User: The target is a cupin from a Thermoproteota archaeon, possibly one domain of the protein.

Target sequence: MPKRLVEKPWGREFLIVDEPEYAAKILEMREGKPTSLHFHPLKKETLYVVSGRLRVETSERDYELSPGDEVTIEPGTEHRIVPLEDSQVLEVSTQPKDDTVRVSDPYRRAKVEKVA

Starting minibinder: EEEYRIRIYELGYLVELPDGIKVAIFEADDELYLWIRDKNGRKAVFRVDYDEKERSVRVSLEFEGRKFVLDLIFQ

Co-folded model of the target and the binder:
């Protein structure tokens, strides 16, 4: 049984392992509902496709993943996950598991003012 | 030394400073961090402390030979 469920615009995620050194989640992703463009300053993660099909767009290159394929995303790499069909994805990662920084900010959640 | 004031309405969003410098303040495991990256891809992460009296994070740091003072004001 998953320990924690989080609803997302693209689907939902289940936290299934939460150890001090590592974590694992099952991502249920809906066709046509991509994630935001984001990165993780600290977390290193590997995405493994259990079912479905994904495109993973990164600042370095794009990947198309089918069941049994994986991609490892290093800390700081900007990426977006685009489900090409309804997909189930195993995410394994280092801790901390929740360090998302979003690149696009249409609502201006932060604004710089130079002082000197 | 360069000083910037940044108004933060929500954690975890990227902010651009002059000269291609990008910063973000984010929370992980109940700790606050500042992430910084220059135009050449050099990057660093610093754990920072919230000042409850000033409702802000003020951090002095050196990054790639440049000194910054960032005053992050929480809204």
């Amino acid at each position: 049984m998953p320990k924690r469920l989080v609803e997302k615009p693209w689907g939902r995620e289940f936290l299934i392992v939460d150890e001090p050194e590592y974590a694992a989640k099952i991502l249920e992703m809906r066709e046509g509902k991509p994630t935001s463009l984001h990165f993780h300053p600290l977390k290193k993660e590997t995405l493994y496709v259990v079912s479905g099909r994904l495109r993973v767009e990164t600042s370095e290159r794009d990947y198309e993943l089918s069941p049994g394929d994986e991609v490892t995303i290093e800390p700081g790499t900007e990426h977006r996950i685009v489900p090409l069909e309804d997909s189930q994805v195993l995410e394994v990662s280092t801790q901390p598991k929740d360090d998302t920084v979003r690149v696009s900010d249409p609502y201006r959640r932060a604004k710089v003012e130079k002082v000197a | 030394e360069e000083e910037y004031r940044i108004r933060i309405y929500e954690l975890g969003y990227l902010v651009e400073l002059p000269d291609g410098i990008k910063v973000a303040i984010f929370e992980a495991d109940d700790e606050l961090y500042l992430w910084i990256r220059d135009k050449n891809g050099r990057k660093a992460v610093f754990r920072v402390d919230y000042d409850e009296k000033e409702r802000s994070v003020r951090v002095s740091l050196e990054f790639e030979g440049r000194k910054f003072v960032l005053d992050l004001i929480f809204q």

Nothing here is measured: structures and binding effects alike are a model's predictions.

The first mutant has tyrosine in place of the binder's Trp35, which packs against the target's Phe39 and Pro41. What happens?

Expert: Predicted stability is about the same. Tyrosine reaches the same partners, so a smaller ring seems sufficient. The starting design remains the baseline.

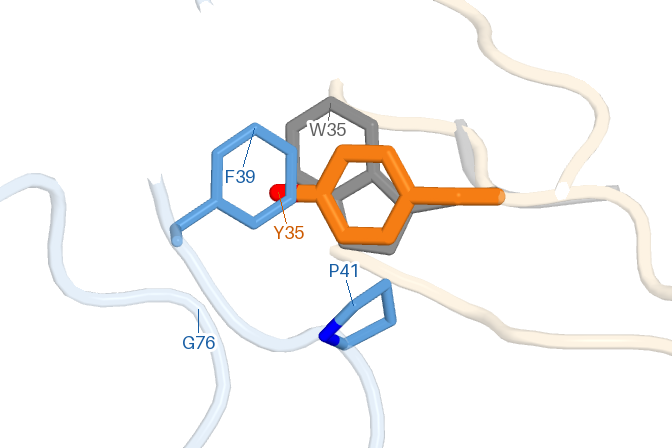
Tyrosine in place of Trp35 near Phe39 and Pro41, with the old side chain gray, the new orange and target residues blue. Dashes in these pictures mark polar contacts in a single prediction; the description keeps to bonds found in a majority of the models.

User: What about isoleucine in place of Leu14? This loop residue touches the target's Phe39 and Val103, and its backbone hydrogen-bonds with Arg102.

Expert: The mutant is less likely to bind, by the model. Those contacts persist, so leucine's shape may matter, though the binder's Lys43 and Leu17 also lose contacts.

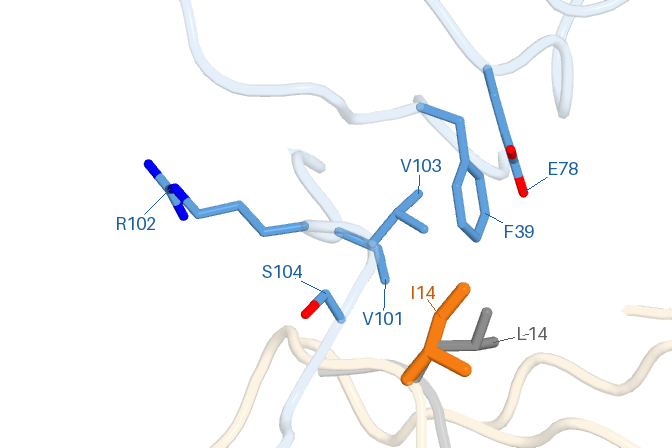
Isoleucine in place of Leu14, near the target's Phe39, Arg102 and Val103.

User: And phenylalanine in place of Ala24, on the third strand against the target's Val101?

Expert: It is predicted to destabilize the complex greatly. No reliable arrangement emerges, perhaps because the ring has no room.

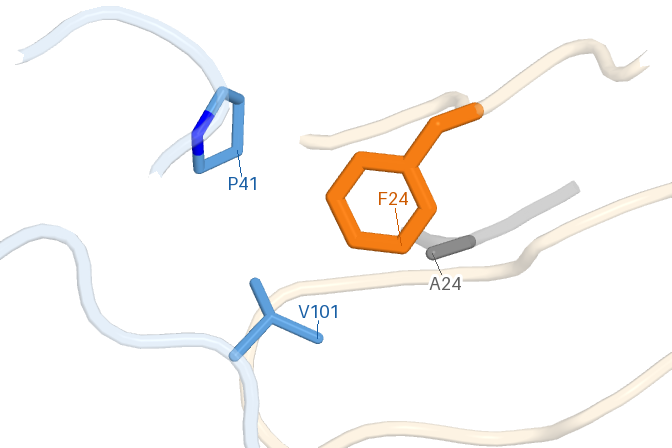
Phenylalanine in place of Ala24, near the target's Pro41 and Val101.

User: How does glutamine do in place of Lys43, which hydrogen-bonds to the backbone of the target's Pro75?

Expert: By the model, this mutant is more likely to bind, and it becomes the baseline. Glutamine only grazes Pro75 and Gly76, while the binder's Arg5 gains a salt bridge to the target's Glu113. Local contacts don't explain the gain.

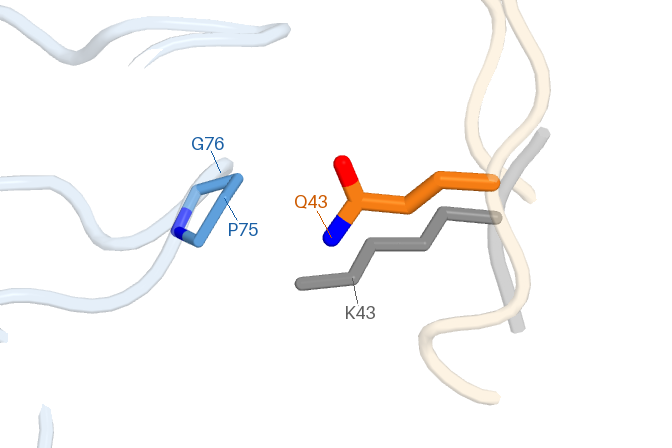
Glutamine in place of Lys43, near the target's Pro75 and Gly76.

User: Suppose threonine goes in place of Ala24, beside the target's Val101?

Expert: The complex is predicted to be far less stable. Threonine still meets Val101, but the binder's Leu14 loses its backbone bond with the target's Arg102. Even modest bulk may push the chains apart.

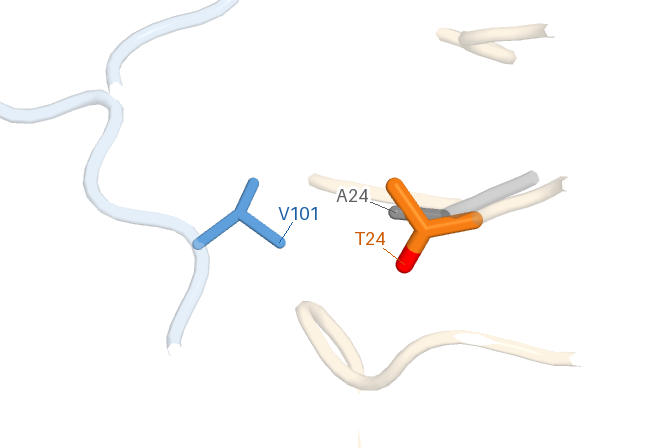
Threonine in place of Ala24, near the target's Val101.

User: What about asparagine in place of Arg7, backbone-bonded to the target's Lys111, plus glutamine in place of Ala24, against Val101?

Expert: Binding becomes much less likely, by the model, with no dependable docking. Crowding at position 24 would fit the earlier mutants, but asparagine may contribute.

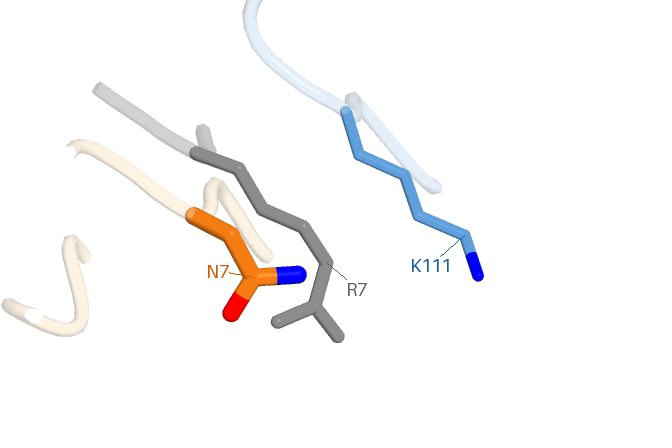
Asparagine in place of Arg7, near the target's Lys111.

User: And phenylalanine in place of both Leu14, against the target's Phe39 and Val103, and Val45, against its Leu42?

Expert: Together they are predicted to destabilize the complex severely, leaving its geometry uncertain. Either ring could be too bulky.

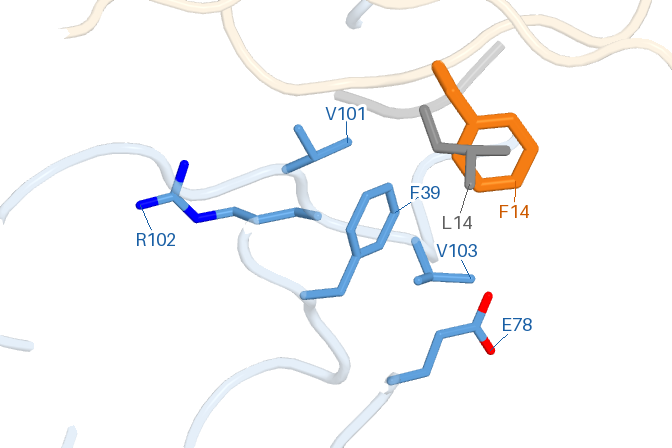
Phenylalanine in place of Leu14, near the target's Phe39, Val101 and Val103.

User: Take histidine in place of Arg5, which salt-bridges the target's Glu113, with methionine in place of Phe26, which covers its Pro41, Leu42, Asp99 and Val101. What follows?

Expert: The model makes this mutant less likely to bind. Histidine keeps the backbone bond to Glu113 without the salt bridge, and methionine loses Pro41 and Leu42. Either loss could matter.

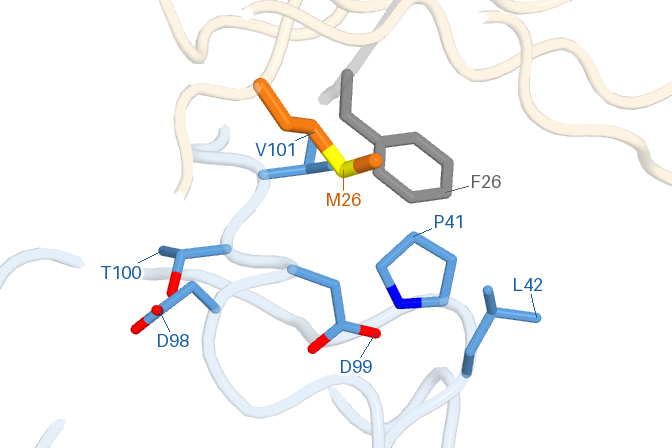
Methionine in place of Phe26, near the target's Pro41, Leu42, Asp99 and Val101.

User: How about leucine in place of Val15, on the second strand against the target's Ala110?

Expert: The predicted chance of binding is essentially unchanged, and the baseline stays. Leucine also rests on Ala110, apparently adding little.

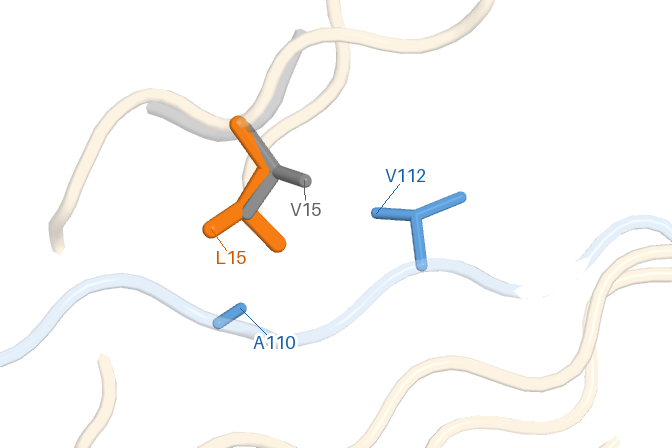
Leucine in place of Val15, near the target's Ala110 and Val112.

User: And tyrosine in place of Val45, the fifth-strand residue touching the target's Leu42?

Expert: This mutant is far less likely to bind, by the model. Tyrosine still touches Leu42, so lost contact isn't the explanation. As with phenylalanine here, a ring may fit poorly.

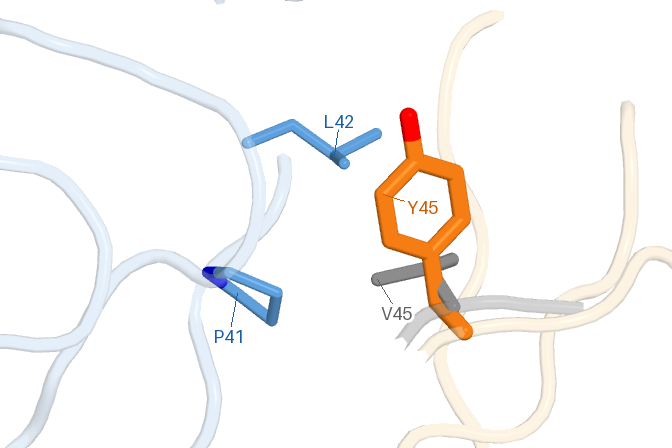
Tyrosine in place of Val45, near the target's Pro41 and Leu42.

User: What of methionine in place of Ile6 and leucine in place of Glu27? Ile6 brushes the target's Ala110 through Val112, and Glu27 its Asp98 and Asp99.

Expert: The pair is predicted to destabilize the complex sharply. Methionine packs against Val112, leucine skims Asp98, and the binder's Glu3 loses a backbone bond to the target's Ala116. These shifts don't clearly explain so large an effect.

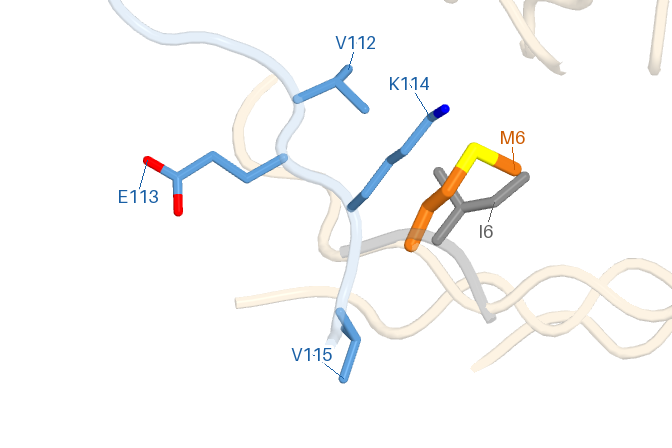
Methionine in place of Ile6, near the target's Val112 and Lys114, with the old binder overlaid on the new pose.

User: What if phenylalanine goes in place of both Val15, on the target's Ala110, and Trp35, on its Phe39 and Pro41?

Expert: That is predicted to stabilize the complex, and both edits join the baseline. Phe15 spans Ala110 and Val112, while Phe35 keeps tryptophan's partners. Nonpolar rings plausibly suit both patches, but neither edit can be credited alone.

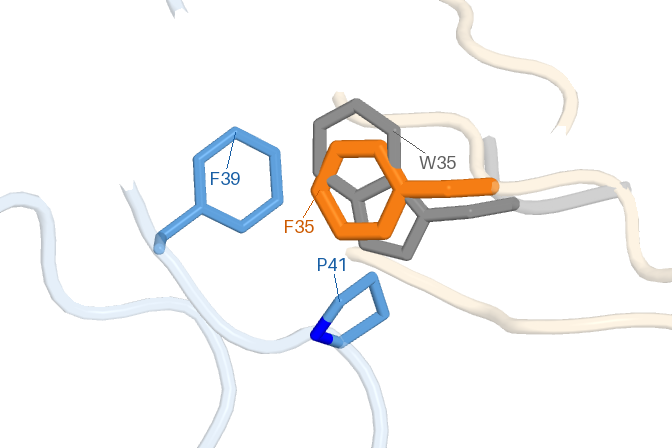
Phenylalanine in place of Trp35, near the target's Phe39 and Pro41.

User: And isoleucine in place of Glu16, a second-strand residue with only glancing contact to the target's Val112?

Expert: Binding is more likely, by the model, making this the baseline. Isoleucine packs against the target's Pro106 and Tyr107, whose rings probably prefer a hydrophobic neighbor to a charged one. The binder's Ile8 also gains contact with the target's Ala110.

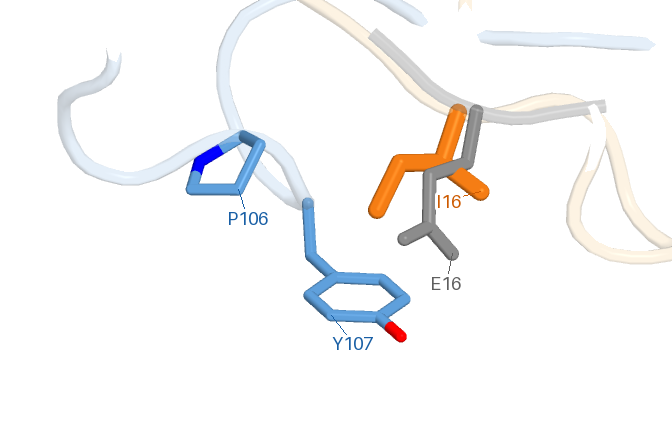
Isoleucine in place of Glu16, near the target's Pro106 and Tyr107.

User: What about alanine in place of Ile8, which sits against the target's Ala110?

Expert: A large destabilization is predicted. Alanine scarcely reaches Ala110, and the binder's Phe15 shifts off it too, suggesting that isoleucine supports this hydrophobic cluster.

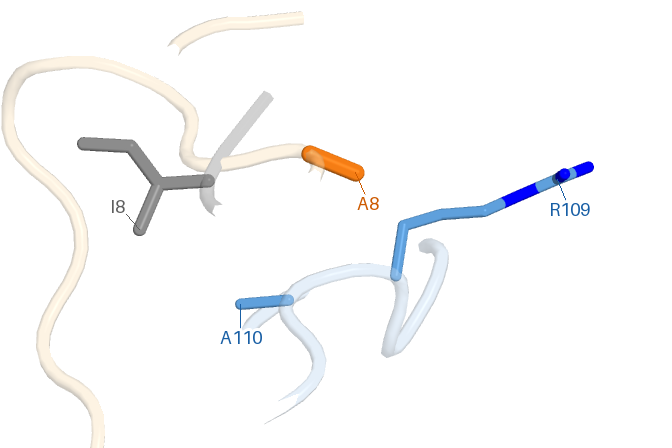
Alanine in place of Ile8, near the target's Arg109 and Ala110.

User: And threonine in place of Arg7, which packs against the target's Lys111 and pairs with its backbone?

Expert: Predicted stability hardly moves, so the baseline stands. Threonine loses the packing but keeps the backbone bond, which seems to matter more.

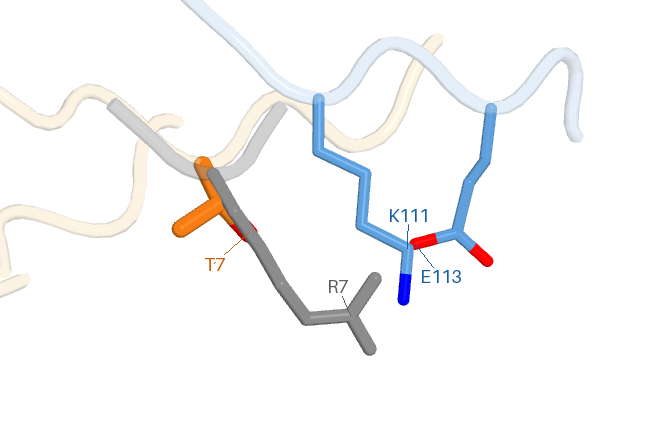
Threonine in place of Arg7, near the target's Lys111 and Glu113.

User: How about aspartate in place of Arg5, backbone-bonded to the target's Glu113, with histidine in place of Tyr33, against its Leu42?

Expert: By the model, the mutant is much less likely to bind. Both new residues keep only faint contact. Aspartate may repel Glu113 and histidine may cover Leu42 poorly, but their effects can't be separated.

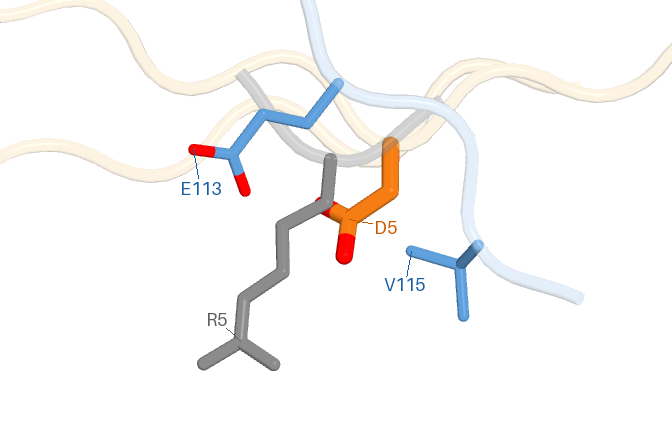
Aspartate in place of Arg5, near the target's Glu113 and Val115.

User: And arginine in place of Glu3, backbone-paired with the target's Val115, plus alanine in place of Tyr13, which touches its Arg102, Ser104 and Arg109?

Expert: These edits are predicted to destabilize the complex heavily. Arg3 adds a backbone bond to the target's Ala116, while Ala13 retains only Arg109. Losing the ring is the likelier cause, though it isn't isolated.

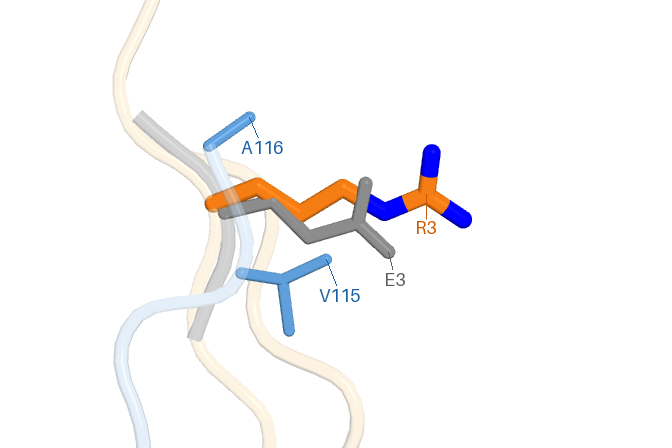
Arginine in place of Glu3, near the target's Val115 and Ala116.

User: Which design is best overall?

Expert: The baseline carrying Phe15, Ile16, Phe35 and Gln43. By the model, it is far more likely to bind than the start, and its interface is confidently predicted.

Final sequence: EEEYRIRIYELGYLFILPDGIKVAIFEADDELYLFIRDKNGRQAVFRVDYDEKERSVRVSLEFEGRKFVLDLIFQ

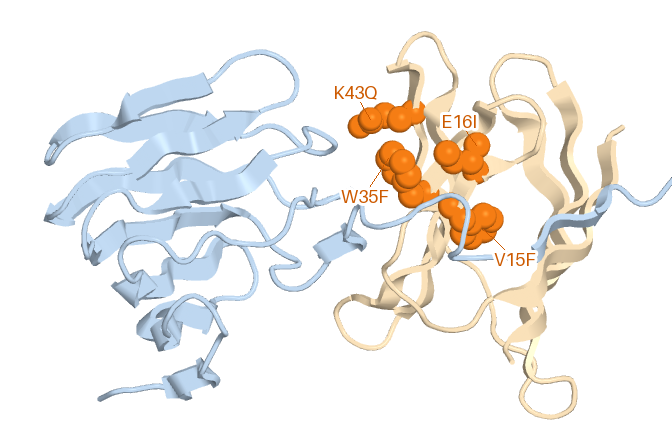
The final complex, target pale blue and binder pale orange, with side chains that differ from the start as orange spheres.

User: What does this target want from a binder?

Expert: The predictions favor backbone pairing, from binder positions 3, 5 and 7 to the target's Val115, Glu113 and Lys111, and from 12 and 14 to its Arg102.

Around that, they favor hydrophobic side chains: Ile8 and Phe15 on the target's Ala110, Ile16 on its Pro106 and Tyr107, and Leu14 on its Phe39 and Val103. The binder's Phe26, Tyr33 and Phe35 cover the target's patch of Phe39, Pro41 and Leu42, and Tyr13 lies along its Arg102 and Arg109. Glutamine is preferred to lysine at 43.

They disfavor anything larger than alanine at 24, rings at 45, isoleucine at 14 and alanine at 8. On weaker evidence from paired edits, they also disfavor an acid at 5 and removing the rings at 13 and 26.